# Editing a nanobody against a pigeon glutaredoxin-like protein

The target is a glutaredoxin-like protein from Columba livia, possibly a single domain of it: MVLCFLSRTLQLGRYSCSPLGRHLCSTSTNKPVLTLFTKKPCPLCDEAMEVLEPYKKRFVLQEVDITLPENSAWYDKYKYDIPVFHLNGKFLMKHQVDIQKFEDQLMKLELQDDGNQ

The starting binder is this nanobody: QVQLQESGGGLVQAGGSLRLSCAASGSIRKFYSMGWYRQAPGKQREFVAISINNPEVLAGSVKGRFTISRDNAKNTVYLQMNSLEPEDTAVYYCNVNDVDDEYWGQGTQVTVSA

Predicted structure:
């Protein structure tokens, strides 16, 4: 998949690349990043994402498959808790989507940005 | 166990630049996230930027002026702050997480004079 949005778990506001090479190419965003710790298959993860569908434009999704070898520490921590969500790298919720908590945290971050007007 | 050494703060005129650094010592492990929060007098601590090893997330309020980067070999995160404004005046805190634990720096003062 060569389309950047379709091949990634992220919804990006901007790409940042250096002409010096790939190790200087980074992806940045001003939207909150929601990290879903998941596995395949995960019907409960699929259900959680359906609940979050109305909010998809307000965050960038990052999926972490805990069964991959590079994620073994996350597997050890979360194997009985999937789906688990972090917001901007901080634990948010697990098992089921807590819409109230999710919306409150999103609004807190969005209001912080507006407060600089 | 893990100690955070912050540096790079200080006094700067509006329009100037500073580069904050936070080095994590006492560990050879890979950190999940490394980032920055800030707290201005009389305000709540607020998010500035975090690196989750691509993507990097920056608060909208610092869009285009700040960049975050990290050097995983040195377990160090950097905040490059350009076009500084007086409203950027705050104590800046390094925040580092591994899978199990969260670590905070002591804070470094950034003061932007008009």
């Amino acid at each position: 998949m060569v389309l950047c949005f379709l091949s990634r778990t992220l919804q990006l506001g901007r790409y940042s690349c250096s002409p010096l090479g790939r190790h200087l190419c980074s992806t940045s965003t001003n939207k909150p990043v929601l990290t879903l710790f998941t596995k395949k298959p995960c019907p409960l993860c699929d259900e959680a994402m359906e609940v979050l569908e109305p909010y998809k434009k307000r965050f960038v999704l990052q999926e972490v498959d805990i069964t991959l070898p590079e994620n073994s520490a996350w597997y050890d921590k979360y194997k009985y808790d999937i789906p688990v969500f972090h917001l901007n790298g901080k634990f948010l919720m697990k098992h089921q989507v807590d819409i109230q908590k999710f919306e409150d945290q999103l609004m807190k971050l969005e209001l912080q940005d507006d407060g600089n007007q | 166990q893990v100690q955070l050494q912050e540096s790079g703060g200080g006094l700067v005129q509006a329009g100037g630049s500073l580069r904050l650094s936070c080095a994590a010592s006492g560990s050879i492990r890979k950190f999940y996230s490394m980032g920055w929060y800030r707290q201005a007098p009389g305000k709540q601590r607020e998010f500035v930027a975090i690196s989750i090893n691509n993507p990097e997330v920056l608060a909208g309020s610092v869009k285009g002026r700040f960049t975050i980067s990290r050097d995983n070999a040195k377990n160090t995160v950097y905040l490059q702050m350009n076009s500084l404004e007086p409203e950027d005046t705050a104590v800046y805190y390094c925040n580092v997480n591994d899978v199990d634990d969260e670590y905070w720096g002591q804070g470094t003062q950034v003061t932007v004079s008009a």

The site spans several parts of the target. The binder's CDR2 loop runs along target T27 to N30 and rests against V33. CDR1 reaches target W74, H86 and G89, CDR3 meets A73, W74, K77 and K90, and the framework touches Q112 and D113. Residues are numbered sequentially along each chain, not by an antibody scheme, and every substitution is in the binder.

The structures and binding effects described here may be plausible, but all are computed and none is measured.

1. S33T changes a CDR1 serine that only grazes target G89. Predicted binding drops sharply, and the starting design remains the running best. The variant cannot be placed on the target with confidence. Threonine adds just a methyl group, so this spot may have little room, though the contacts do not show why the effect is so large.

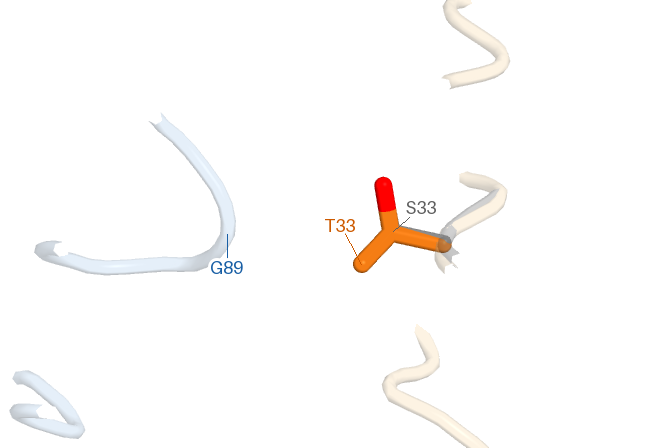
S33T near target G89, with the designs superimposed, the old side chain gray, the new one orange and target residues blue. In every panel, a dashed line is a polar contact in that particular model; a bond that most other predictions lack is treated as absent in the text.

2. Y32L replaces a CDR1 tyrosine that lies against target W74, H86 and G89 and hydrogen-bonds to H86. This is predicted to be a much worse binder, and it is dropped. No reliable pose emerges. Leucine is hydrophobic, but it lacks the flat ring and the hydroxyl that this partly aromatic patch seems to need.

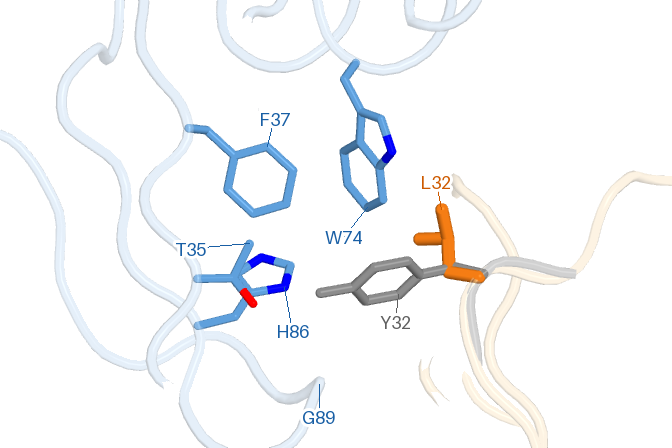
Y32L, with the designs superimposed, among target F37, W74, H86 and G89.

3. V99L enlarges a CDR3 valine that touches target A73, W74 and K77, with a backbone hydrogen bond to K77. The variant is expected to be looser than the running best and is set aside. Leucine keeps that bond but loses the packing against K77, while binder Y37 gains a hydrogen bond to target K90. The longer side chain may fit this helix less well.

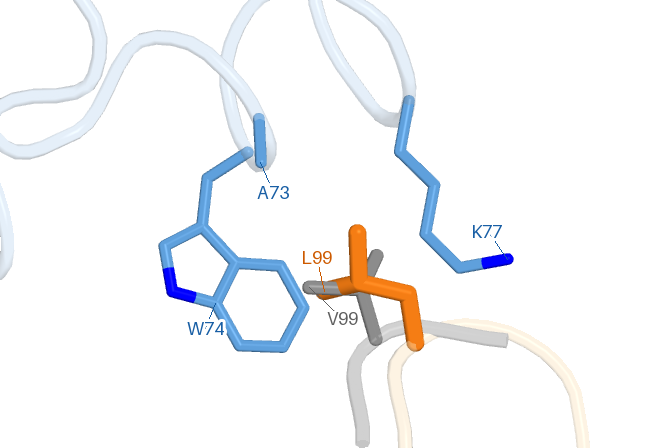
V99L beside target A73, W74 and K77.

4. P55I swaps out a CDR2 proline that rests on target V33. Predicted affinity improves, making this the running best. Isoleucine touches both V33 and Q62 of the target. Binder I52 gains contacts with target Q62 and N88, and binder Y32 reaches target F37, although binder I50 and N54 lose contacts. A branched hydrophobic side chain probably covers this strand surface better, and removing proline also frees the backbone.

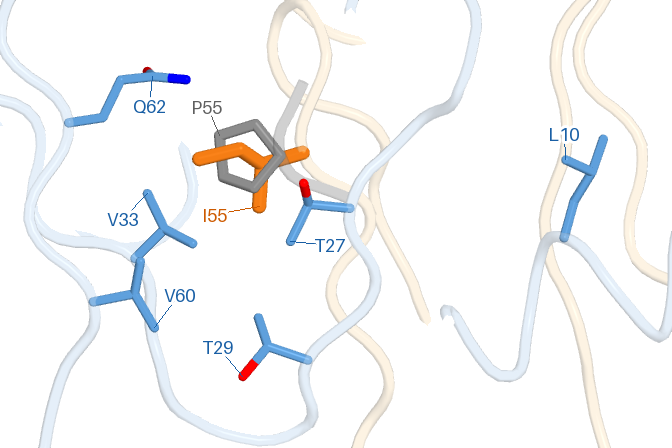
P55I with target T27, T29, V33, V60 and Q62.

5. L58Q and E102W come together. Binder L58 in CDR2 pairs its backbone with target T29, and binder E102 in CDR3 forms a salt bridge with target K90. I'd call the pair neutral for predicted binding, and it is not kept. Glutamine preserves the pairing and adds a hydrogen bond to target S28. Tryptophan trades the salt bridge for packing against target G89 and K90, and binder N95 loses its bond to K90. Gains and losses may cancel.

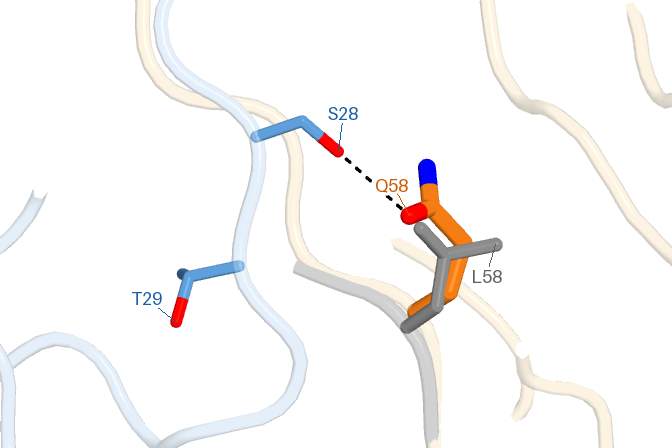
L58Q next to target S28 and T29.

6. N53G removes a CDR2 side chain that just brushes target Q62 and V64. Modelled binding falls steeply, so the running best stands. The binder adopts a different pose, with the glycine faintly touching target W74. Such light original contacts hardly explain this, but glycine's flexibility may unsettle the loop.

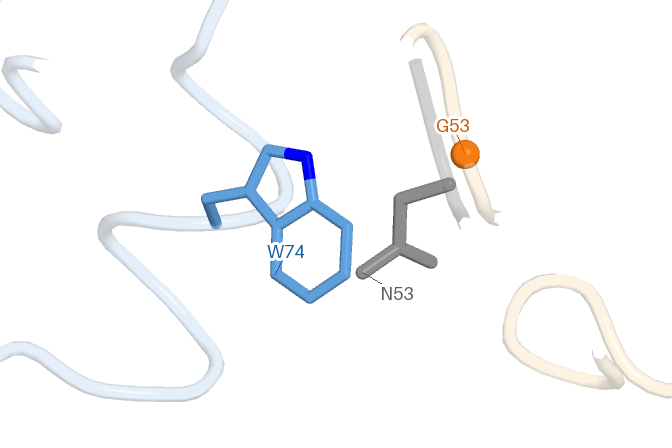
N53G, with the designs superimposed, and target W74.

7. I55T puts threonine in place of the isoleucine lying against target V33 and Q62. The result is predicted to be a worse binder, and isoleucine stays. Threonine still touches V33 and now hydrogen-bonds to Q62, but binder I52 loses target G89 and binder N95 loses target K90. The new bond apparently does not repay the loss of hydrophobic surface.

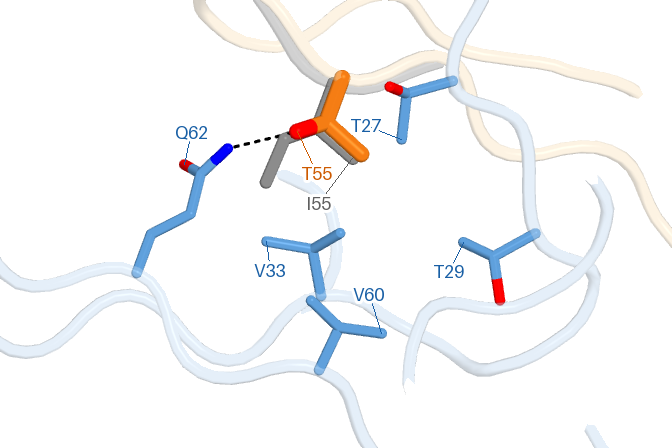
I55T among target T27, T29, V33, V60 and Q62.

8. E56L and V99P arrive as a pair. Binder E56 in CDR2 touches target S26 and S28, hydrogen-bonds to S26 and pairs its backbone with T27 and T29, while binder V99 sits against target A73, W74 and K77. In computed binding, the variant is probably indistinguishable from the running best, which is retained. Leucine keeps the packing and pairing, without the bond to S26. Proline loses the packing against K77, and binder D100 loses its salt bridge there. The separate effects cannot be told apart.

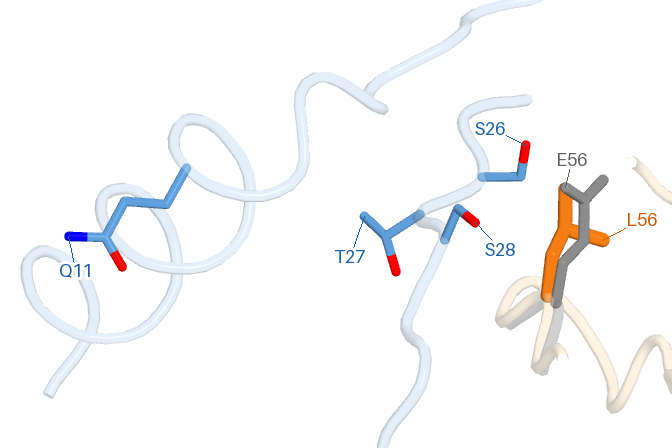
E56L alongside target Q11, S26, T27 and S28.

9. L58I reshapes the residue whose backbone pairs with target T29. Predicted affinity holds steady, and leucine stays. Isoleucine makes the same pairing. Because that contact uses main-chain atoms, the shape of the side chain probably matters little.

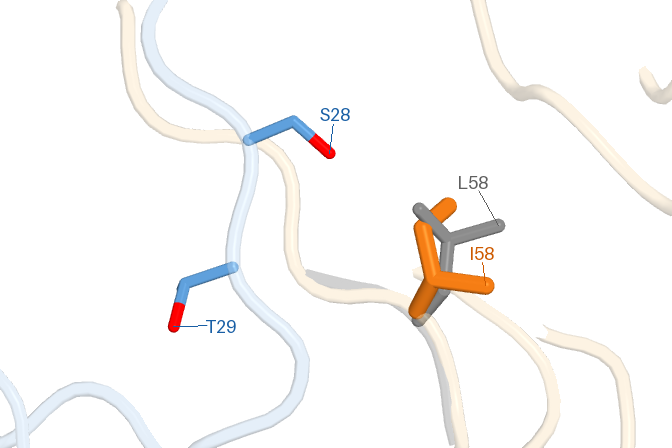
L58I near target S28 and T29.

10. Y32P replaces the tyrosine that now touches target F37, W74, H86 and G89 and hydrogen-bonds to H86. I'd call it a loss for predicted binding, and it is discarded. Of those partners, proline reaches only W74. Its small ring probably cannot span the patch, though the contacts do not explain why it costs less than leucine did.

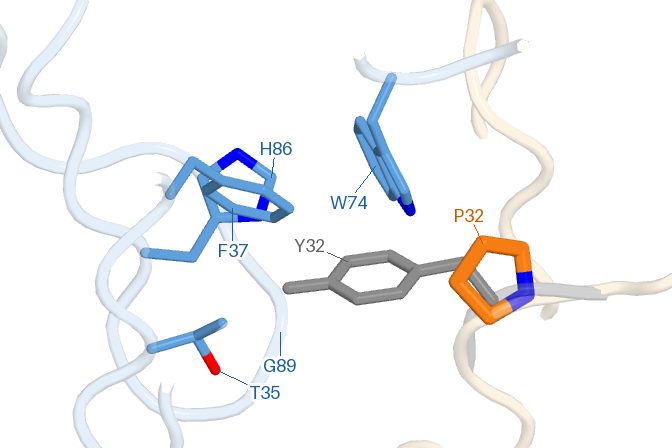
Y32P among target F37, W74, H86 and G89.

11. N53L puts leucine where asparagine lightly touches target Q62 and V64. Binding is predicted to rise, and this becomes the running best. Leucine grazes the same residues, so the contacts offer no clear explanation. A nonpolar side chain may simply be easier to shield from water beside V64 than an amide is.

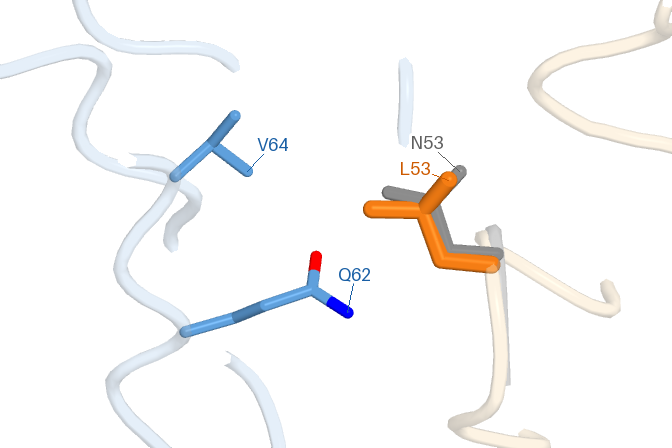
N53L beside target Q62 and V64.

12. L53V and V57A shrink two CDR2 side chains, the first skimming target Q62 and V64 and the second resting on target V33. The change is predicted to be neutral and is not adopted. Valine only skims Q62, and alanine makes faint contact with target T29, K31, V33 and N88. Binder F47 and I50 now touch target N88, and the backbone of binder A59 bonds to target N30, which may offset the lost bulk.

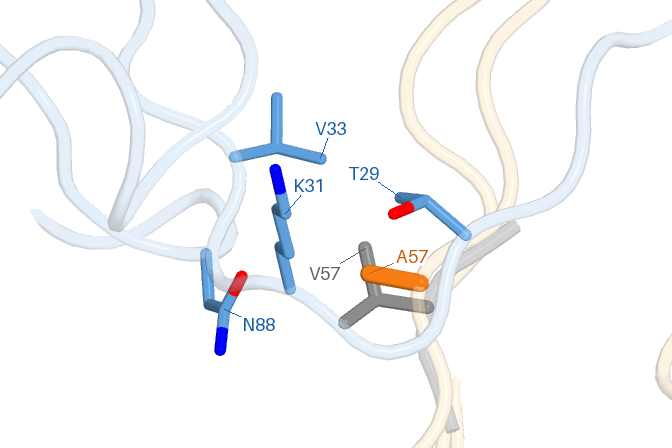
V57A with target T29, K31, V33 and N88.

13. I55S trades the isoleucine against target V33 and Q62 for a small polar residue. Its predicted binding is looser than that of the running best, which stands. Serine hydrogen-bonds to Q62 but leaves V33, and binder N54, L58 and N95 lose bonds to target T27, N30 and K90, respectively. As with threonine, a hydroxyl seems a poor exchange for hydrophobic packing.

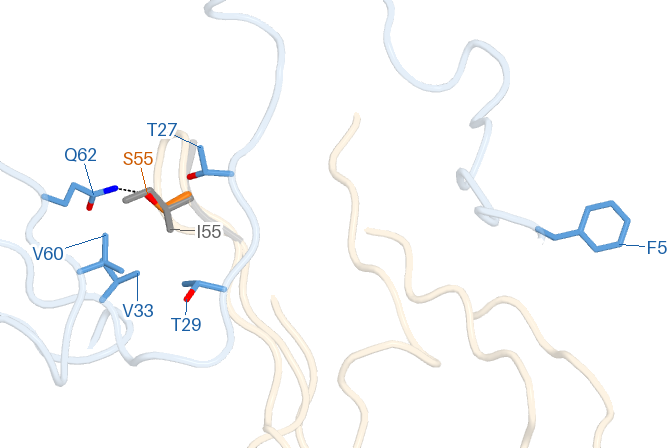
I55S among target T27, T29, V33, V60 and Q62.

14. I55P restores the original proline in place of the isoleucine touching target V33 and Q62. Predicted affinity worsens greatly, so isoleucine is kept. The pose shifts and proline finds no lasting contact. Despite some new packing elsewhere, binder N54, E56 and L58 lose backbone bonds to target T27, T29 and N30, respectively. Proline has a constrained backbone and no amide hydrogen, which may disturb the pairing around it.

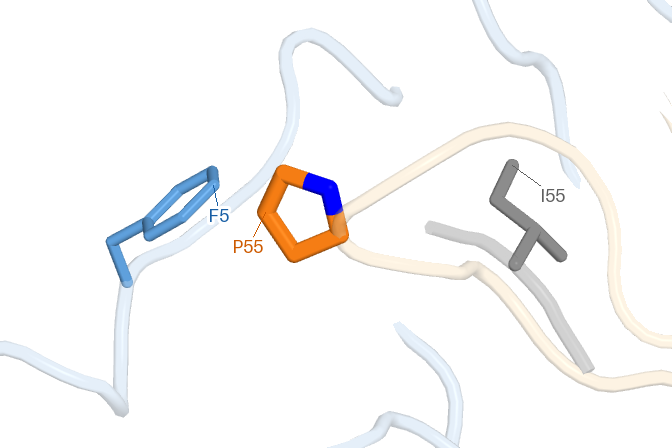
I55P, with the designs superimposed, and target F5.

15. Y32S removes the ring that lies against target F37, W74, H86 and G89. I'd call this a heavy loss for predicted binding, and tyrosine stays. Serine makes no stable contact with the target, and binder L58 and N95 lose bonds to target N30 and K90. A hydroxyl seems of little use without the ring that carries it to H86.

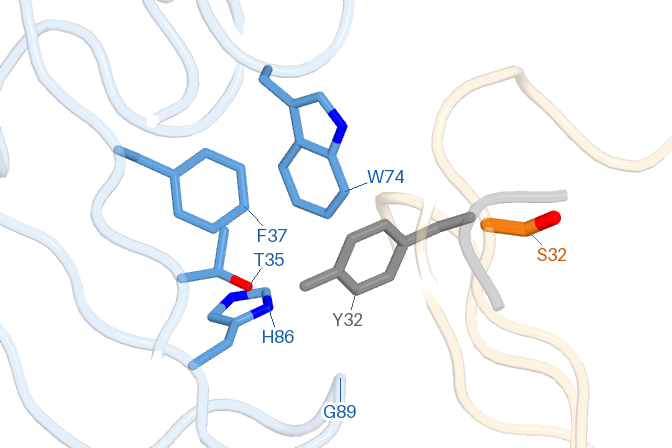
Y32S among target F37, W74, H86 and G89.

16. I52V and E56L both alter CDR2. Binder I52 touches target V33, N88 and G89, with a backbone bond to Q62. Binder E56 hydrogen-bonds to target S26, touches S28 and pairs with T27 and T29. Predicted binding rises, and the pair joins the running best. Valine keeps isoleucine's contacts, while leucine keeps the pairing and lies against S26 and S28. Binder F47, I50 and L53 gain packing with target L109, N88 and Q62, respectively. The binder may be seated more snugly, but neither substitution is tested alone, so neither can take the credit.

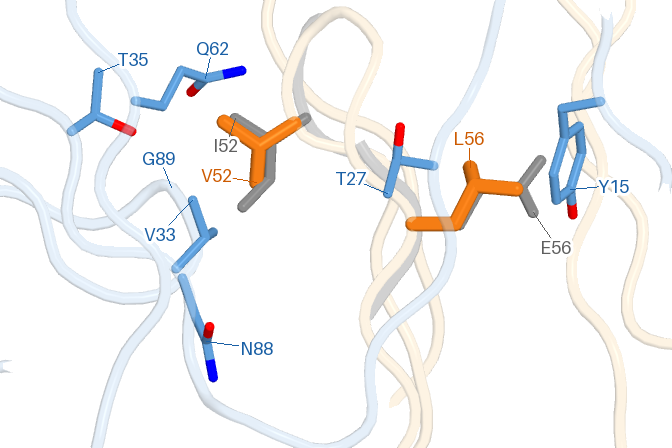
I52V and E56L with target T27, V33, T35, Q62, N88 and G89.

17. I55V trims a carbon from the side chain touching target V33 and Q62. The variant is expected to be about as good a binder, and the running best is unchanged. Valine keeps both contacts. It has nearly the shape of threonine, which fared worse than isoleucine, suggesting that nonpolar character matters more here than exact size.

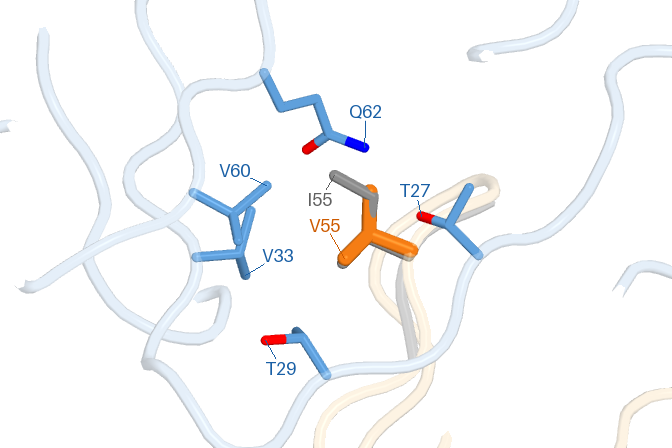
I55V among target T27, T29, V33, V60 and Q62.

18. N95W replaces a CDR3 asparagine that hydrogen-bonds to target K90. This is modelled as looser than the running best and is not kept. Tryptophan lies against target G89 and K90, and binder N97 gains a bond to the backbone of G89. However, binder D100 and E102 lose their salt bridges to target K77 and K90, and binder V52 loses target V33. The bulky ring may push its neighbours out of position.

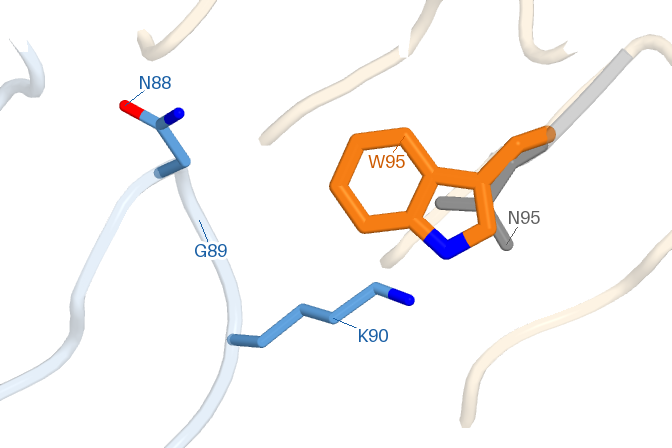
N95W beside target N88, G89 and K90.

The best design overall comes from step 16 and carries I52V, N53L, P55I and E56L, all in CDR2. It has a confidently modelled interface and is predicted to bind far better than the starting nanobody.

Its sequence is: QVQLQESGGGLVQAGGSLRLSCAASGSIRKFYSMGWYRQAPGKQREFVAISVLNILVLAGSVKGRFTISRDNAKNTVYLQMNSLEPEDTAVYYCNVNDVDDEYWGQGTQVTVSA

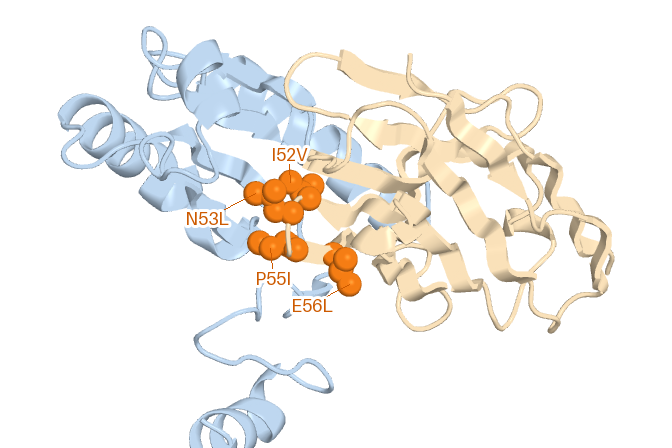
The whole final complex, with the target pale blue, the binder pale orange and the side chains that differ from the start as orange spheres.

The predictions favor a binder that keeps tyrosine at position 32, its ring against target F37, W74, H86 and G89 and its hydroxyl within reach of H86. Leucine, proline and serine all fall short there, and the neighbouring binder S33 is best left alone.

In CDR2, they favor backbone pairing from binder positions 54, 56 and 58 to target T27 and T29, supported by nonpolar side chains. Position 55 suits isoleucine or valine against target V33 and Q62, and disfavors serine, threonine and proline. Position 53 prefers leucine to asparagine, and glycine is to be avoided. Valine at 52 and leucine at 56 are favored as a pair, while position 58 appears more tolerant.

In CDR3, the models favor valine over leucine at binder position 99, against the target helix bearing A73, W74 and K77. The favored design also keeps binder N95, D100 and E102 as polar and acidic partners for target K77 and K90, and avoids the bulk of tryptophan at 95.